The target is PTS mannose/fructose/sorbose transporter subunit IIB.

Target sequence: MSISFIRVDDRMIHGQTCTRWALEYPCDGLIAVNDKAAHTPVLKAAYKSASGKKTFVWTHEEWKEKSQKVMESKSRYFLITKDPISMAQILVDDKFEPGIKEVIIGPCNDRPGSIKLGNNQSITQEEAEALEKIMNAGYNVEFALLKEEAIGNWKKFRGQFGFK

Starting nanobody, numbered sequentially along the chain: QLQLVESGGGLVQAGGSLRLSCTASGFTLTMGWFRQGPGKEREFVASIDLAYGITNYADSVKGRFTISRDNAKNTLYLQMNSLKSEDTAVYYCAASPYVRLFSATREDGYDYWGKGTRVTVSS

Folding the sequences together gives this model.
């Protein structure tokens, strides 16, 4: 399986998170999908430096063009987006099939209109709708800053956003 | 629909061994064992991932239990050694056709469940 870990993280790639998760799961490299970051050379360079691993920062269009070659690779990659909406675009709207059916929600900073679910984990209604789409596509959606700091599955929280 | 059939449960004395088996009727990539003791909630025991070969064990069974898979027979095993009275439970096989590494230690990581096989450890 070429995708070994799927994460949403509002900081995308930073040393502590990537290093800690890469100790738990096979990781030969990281793929961050974010249009702004992919077009921002300084930010792309910062992500590559922070990871200490083979790192790709792609637009959504580049991801769509390259995802089949990624899945043909013997390398194991972490797939990362900044927010749940971008992840739902990949996994649901574009129908990418990674073979792994779990998404780990990391830091999501507090913003106007967000509901706090845990420390550094706040979700807007629009993001909740994206998480619902991901769950309905068969993914386990787990909220965890680190493996030992899990606060629960999306099923625990979805009722707060009006899902039955 | 995927069906899971456990076997190998029974009565065994403390310090003894048993091997549980679970035959799956279809494709699986994540498999695990859970157990429910008298008056207790169902708890994780062990899991195995077939894509990466990653295994997990509950702290209470680590070093005594070994999970394994025979892919040719589509059969999951749990070798249980040095059994204790606290191991008395109904043991459930669980499976998913998908890779779920983080949630492999949680019930919500599994889409299909067997009916269970009873293990009784007498003193």
């Amino acid at each position: 399986m070429s995708i070994s870990f799927i994460r949403v993280d509002d900081r995308m790639i930073h040393g502590q998170t990537c290093t800690r998760w890469a100790l738990e799961y096979p990781c030969d490299g990281l793929i961050a999908v974010n249009d702004k970051a992919a077009h921002t050379p300084v930010l792309k360079a910062a992500y590559k430096s922070a990871s200490g691993k083979k790192t790709f920062v792609w637009t959504h269009e580049e991801w769509k063009e390259k995802s089949q070659k990624v899945m043909e690779s013997k390398s194991r990659y972490f797939l990362i987006t900044k927010d749940p909406i971008s992840m739902a675009q990949i996994l649901v709207d574009d129908k990418f099939e990674p073979g792994i059916k779990e998404v780990i929600i990391g830091p999501c900073n507090d913003r106007p209109g967000s509901i706090k679910l845990g420390n550094n984990q706040s979700i807007t209604q629009e993001e909740a709708e994206a998480l619902e789409k991901i769950m309905n596509a068969g993914y386990n959606v787990e909220f965890a800053l680190l493996k030992e700091e899990a606060i629960g599955n999306w099923k625990k929280f979805r009722g707060q956003f009006g899902f039955k | 629909q995927l069906q899971l059939v456990e076997s190998g449960g029974g009565l065994v004395q403390a310090g003894g061994s048993l091997r549980l088996s679970c035959t799956a009727s279809g494709f699986t990539l994540t498999m695990g064992w859970f157990r429910q003791g008298p008056g207790k909630e169902r708890e994780f025991v062990a899991s195995i991932d077939l894509a990466y070969g990653i295994t997990n064990y509950a702290d209470s069974v680590k070093g005594r239990f070994t999970i394994s898979r025979d892919n040719a027979k589509n059969t999951l095993y749990l070798q249980m050694n040095s059994l204790k009275s606290e191991d008395t439970a109904v043991y459930y096989c669980a499976a998913s056709p998908y890779v779920r590494l983080f949630s492999a230690t949680r019930e919500d990581g599994y889409d299909y469940w067997g009916k269970g096989t009873r293990v009784t450890v007498s003193s």

All structures and binding effects here were computed, not measured, and could be mistaken.

## Variant 1: A51L and V99W

The binder swaps A51L and V99W were predicted to be severely damaging. Ala51 had grazed target Met1, while Val99 had packed against target Met1 and Ile100 and made backbone hydrogen bonds with Gly99 and Lys101. The variant could not be placed reliably. Added bulk may have disrupted that backbone pairing, but neither swap was tested alone.

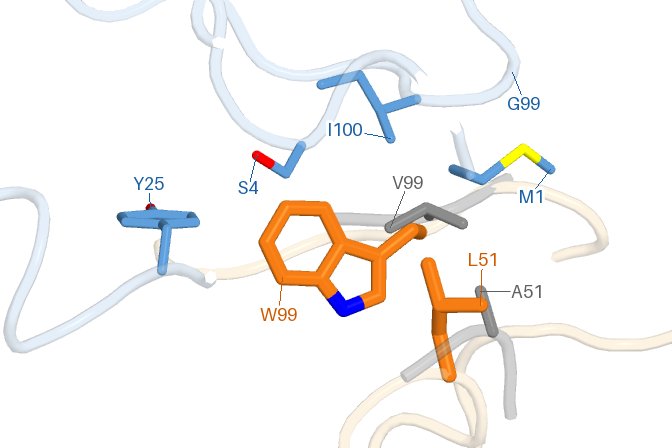
V99W and A51L near target Met1, Gly99 and Ile100, with old side chains gray, new ones orange and target residues blue. Each close-up shows one of several predicted models, with close polar atoms joined by dashes; the text goes by what most predictions agree on, which may be fewer bonds.

## Variant 2: F102H and S103R

Combining F102H with S103R was predicted to be highly damaging, leaving no dependable pose. Phe102 had nestled among target Trp21, Ile104, Glu142, Ala144 and Lys147, and Ser103 had hydrogen-bonded to target Glu102 and Asn140. Histidine may be too polar for the first site, or arginine too large for the second.

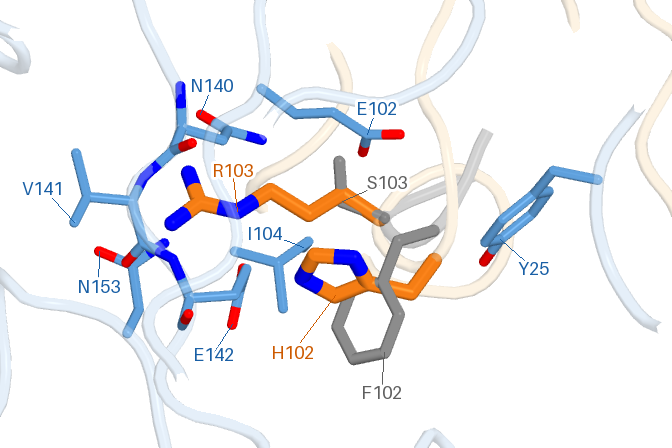
F102H and S103R overlaid on the earlier pose, near target Glu102, Ile104 and Asn140.

## Variant 3: Y98F and F102D

The prediction for Y98F with F102D was strongly damaging, and the binding position became uncertain. Tyr98 had rested on target Lys101, and phenylalanine retained its ring. F102D seems the likelier cause, since it would put a negative charge between target Glu102 and Glu142 in place of a hydrophobic ring.

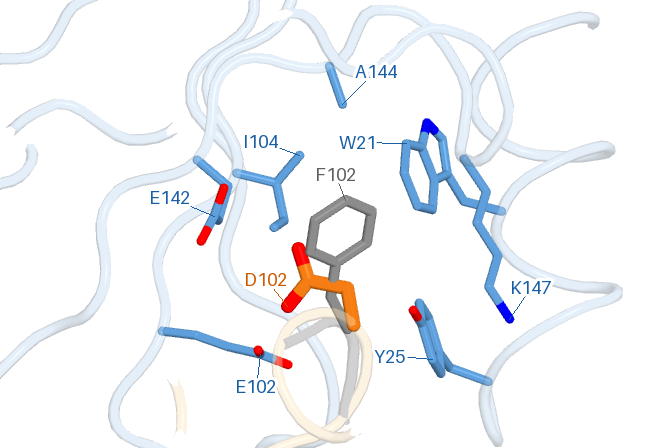
F102D overlaid on the earlier pose, among target Trp21, Glu102, Ile104 and Glu142.

## Variant 4: R100N and R106Y

Together, R100N and R106Y were predicted to be severely damaging. Arg100 had hydrogen-bonded to the target backbone at Lys101 and Gly138, and Arg106 had formed a salt bridge with target Glu142. No trustworthy complex emerged, perhaps because the replacements lacked arginine's charge and flexible reach.

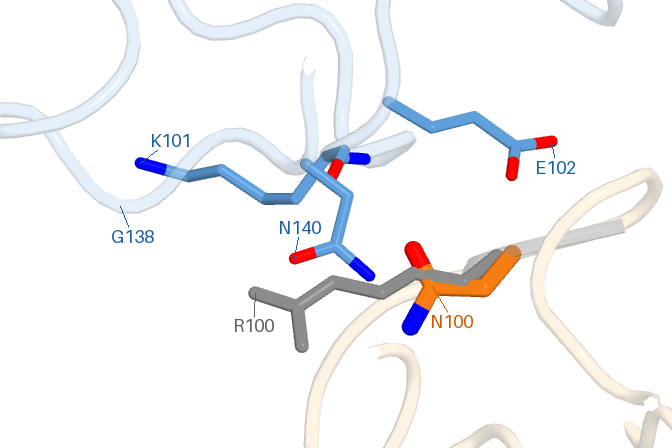
R100N overlaid on the earlier pose, beside target Lys101, Gly138 and Asn140.

## Variant 5: E107P and G109S

E107P with G109S was predicted to be advantageous, and both swaps entered the running best. Ser109 hydrogen-bonded to target Asn140, which glycine had only brushed. Binder Arg100 also gained a hydrogen bond to Asn140, while the backbone of binder Asp108 lost one. Position 107 had no steady target contact before or after, so any contribution from proline was probably indirect, such as stiffening the loop.

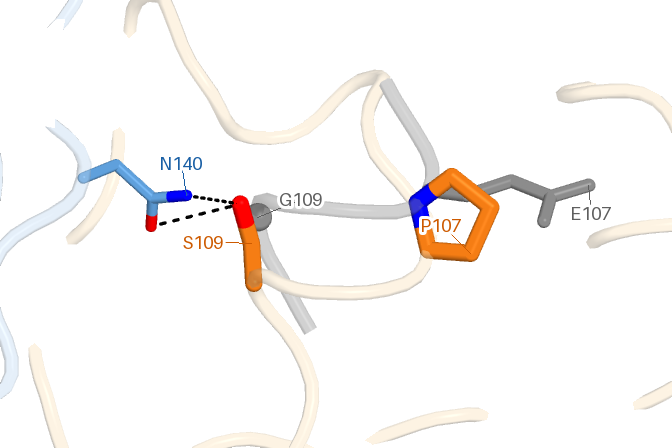
G109S and E107P, shown with target Asn140.

## Variant 6: L101F and R106K

Against the new running best, L101F with R106K was predicted to be highly damaging. Leu101 had touched target Tyr25 and Ile100 and bonded through its backbone to Glu102. Phenylalanine lay against Tyr25 and Glu102 but lost Ile100 and that hydrogen bond. Lys106 lost arginine's salt bridge to target Glu142, suggesting that charge alone could not preserve it.

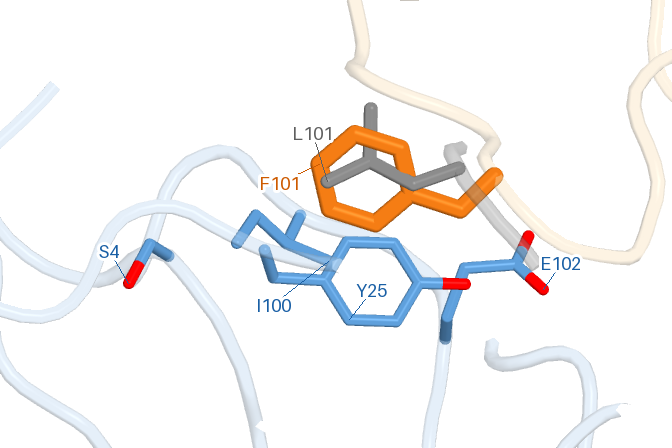
L101F beside target Tyr25, Ile100 and Glu102.

## Variant 7: D108E and S109G

The pair D108E and S109G was predicted to be damaging. Asp108 had made a hydrogen bond to target Asn140 and a salt bridge to target Lys155. Glutamate, one carbon longer, kept neither, and Gly109 gave up serine's bond to Asn140. These polar contacts appeared to need precise spacing.

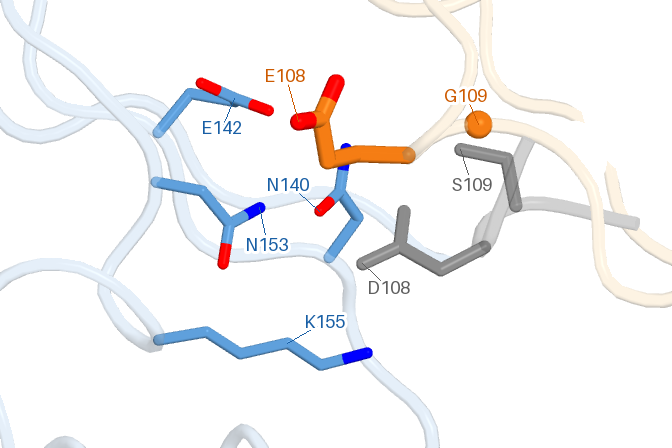
D108E and S109G near target Asn140, Asn153 and Lys155.

## Variant 8: L101F and S109G

Pairing L101F with S109G was predicted to be strongly damaging. Phe101 kept leucine's contacts and added target Ser4, but binder Tyr52 lost its bond to the backbone of target Ile3. Binder positions 100 and 109 also lost their bonds to target Asn140. S109G had featured in a milder loss in variant 7, so phenylalanine probably carried a cost, though its own contacts did not reveal one.

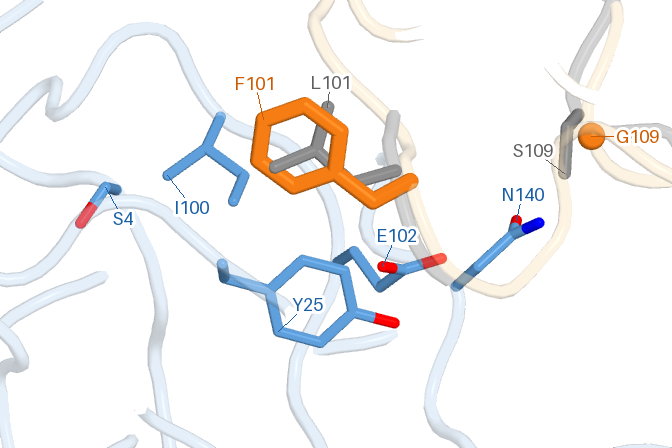
L101F and S109G with target Ser4, Tyr25, Ile100 and Asn140.

## Variant 9: L101I and R106I

L101I with R106I gave a severely damaging prediction. Ile101 retained target Tyr25 and the backbone bond to Glu102 but lost Ile100. Uncharged Ile106 could not pair with target Glu142, and binder Arg100 lost its hydrogen bonds to the target, suggesting that the disturbance spread along the loop.

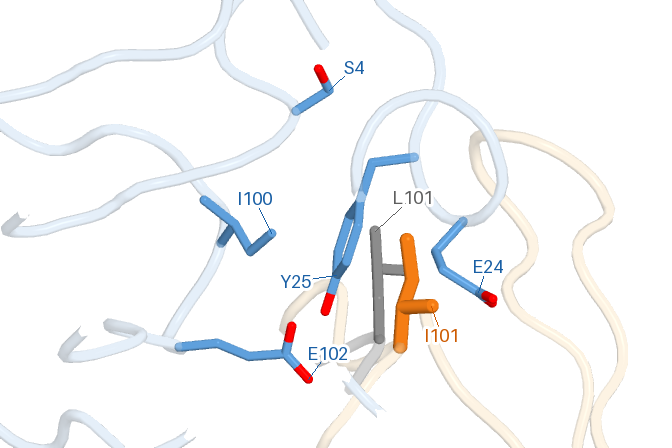
L101I near target Tyr25, Ile100 and Glu102.

## Variant 10: Y98E and R100Y

Introducing Y98E and R100Y was predicted to be highly damaging, with no credible placement on the target. Glutamate might have paired with target Lys101, but it removed the ring that had rested there. Tyrosine probably could not reproduce Arg100's hydrogen bonds to target Lys101, Gly138 and Asn140.

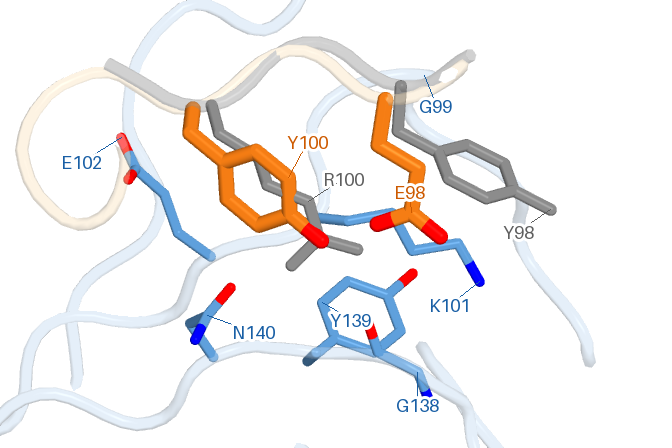
R100Y and Y98E overlaid on the earlier pose, near target Lys101, Gly138 and Asn140.

## Variant 11: F102V and S103R

F102V alongside S103R was predicted to be strongly damaging, and the pose was again unresolved. Valine is hydrophobic but may be too short to span target Trp21, Ile104 and Lys147 as Phe102 had. Alternatively, arginine may have crowded serine's site at target Glu102, which would also fit variant 2.

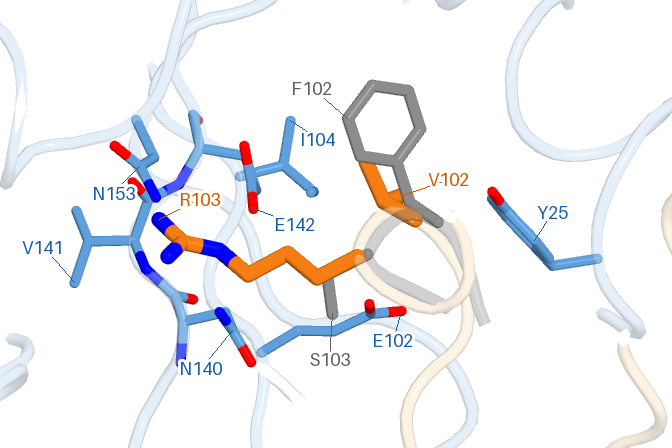
F102V and S103R overlaid on the earlier pose, beside target Glu102, Ile104 and Glu142.

## Variant 12: Y52F and S103D

The swaps Y52F and S103D were predicted to be severely damaging, yielding no reliable complex. Tyr52 had hydrogen-bonded to the target backbone at Met1 and Ile3, which a phenylalanine side chain cannot do. Asp103 would bring a negative charge close to target Glu102 and Glu142, making repulsion a plausible cause.

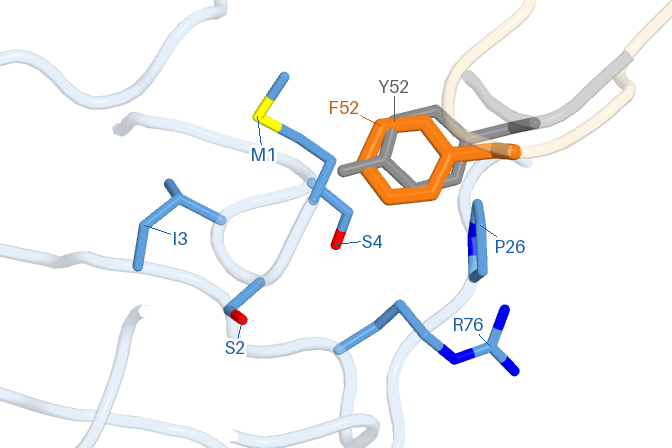
Y52F among target Met1, Ile3, Pro26 and Arg76.

## Variant 13: A51V and L101Y

A51V with L101Y was predicted to be advantageous and became the running best. Val51 touched target Met1, as alanine had. Tyr101 preserved leucine's contacts, added packing against target Glu102 and hydrogen-bonded to the backbone of target Ser4. Given how the Phe101 variants fared, the hydroxyl may be what made a ring worthwhile here, although the swap was not isolated.

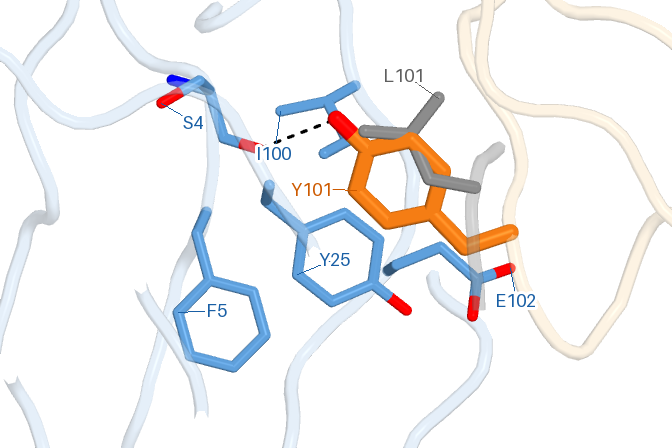
L101Y with target Ser4, Tyr25, Ile100 and Glu102.

## Variant 14: V51A and Y52F

Making V51A and Y52F together was predicted to be advantageous, and both were carried forward. Ala51 still touched target Met1, so valine appeared dispensable. Phe52 surrendered tyrosine's hydrogen bonds but stayed against target Ser4, Pro26 and Arg76 and added packing with Met1. Binder Tyr98 also reached target Gly99. The ring seemed to matter more than the hydroxyl, pointing to S103D as the likelier problem in variant 12.

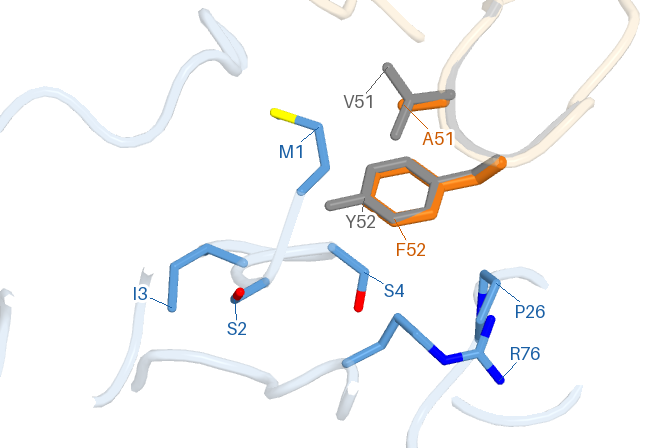
Y52F and V51A near target Met1, Ser4, Pro26 and Arg76.

## Variant 15: L29G and Y101L

L29G combined with Y101L was predicted to be damaging, and neither was kept. Gly29 lost leucine's contact with target Met1, while Leu101 lacked tyrosine's bond to target Ser4 and its packing against Glu102. Binder Val99 also lost its backbone bond to target Gly99. Either swap could have contributed.

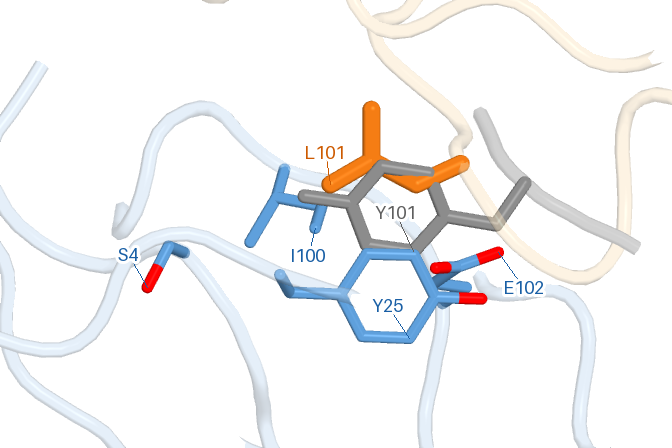
Y101L beside target Ser4, Tyr25, Ile100 and Glu102.

## What the predictions favor

The overall best was variant 14, carrying Y52F, L101Y, E107P and G109S. It was predicted to be strongly advantageous over the start, with a confidently modelled interface.

Final sequence: QLQLVESGGGLVQAGGSLRLSCTASGFTLTMGWFRQGPGKEREFVASIDLAFGITNYADSVKGRFTISRDNAKNTLYLQMNSLKSEDTAVYYCAASPYVRYFSATRPDSYDYWGKGTRVTVSS

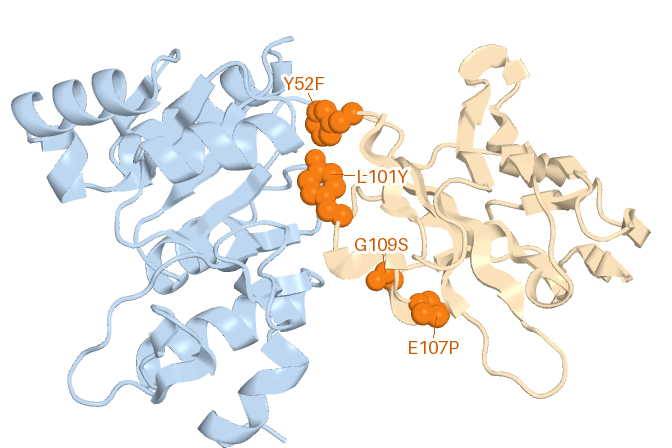
The final complex, with the target pale blue, the binder pale orange and side chains that differ from the start as orange spheres.

The predictions favor a binder loop whose backbone pairs with target Gly99, Lys101 and Glu102, here through binder residues 99 and 101 to 103. Within that loop they favor a compact valine at 99, a tyrosine at 101 that reaches target Ser4, a hydrophobic ring at 102 against target Trp21 and Ile104, and a small hydrogen-bonding serine at 103. Around target Met1, they favor nonpolar packing from binder Leu29, Ala51 and Phe52.

At the polar edge, they favor binder Asp108 paired with target Lys155, and binder Arg106, which ended up bonded to target Asn140. Binder Arg100, Pro107 and Ser109 also seem worth keeping, although the final contacts do not explain why.

Because swaps came in pairs, the things to avoid are inferences: bulk at binder position 99, phenylalanine or isoleucine at 101, small or polar residues at 102, charged residues at 103, a longer acid at 108, and replacement of Arg100 or Arg106.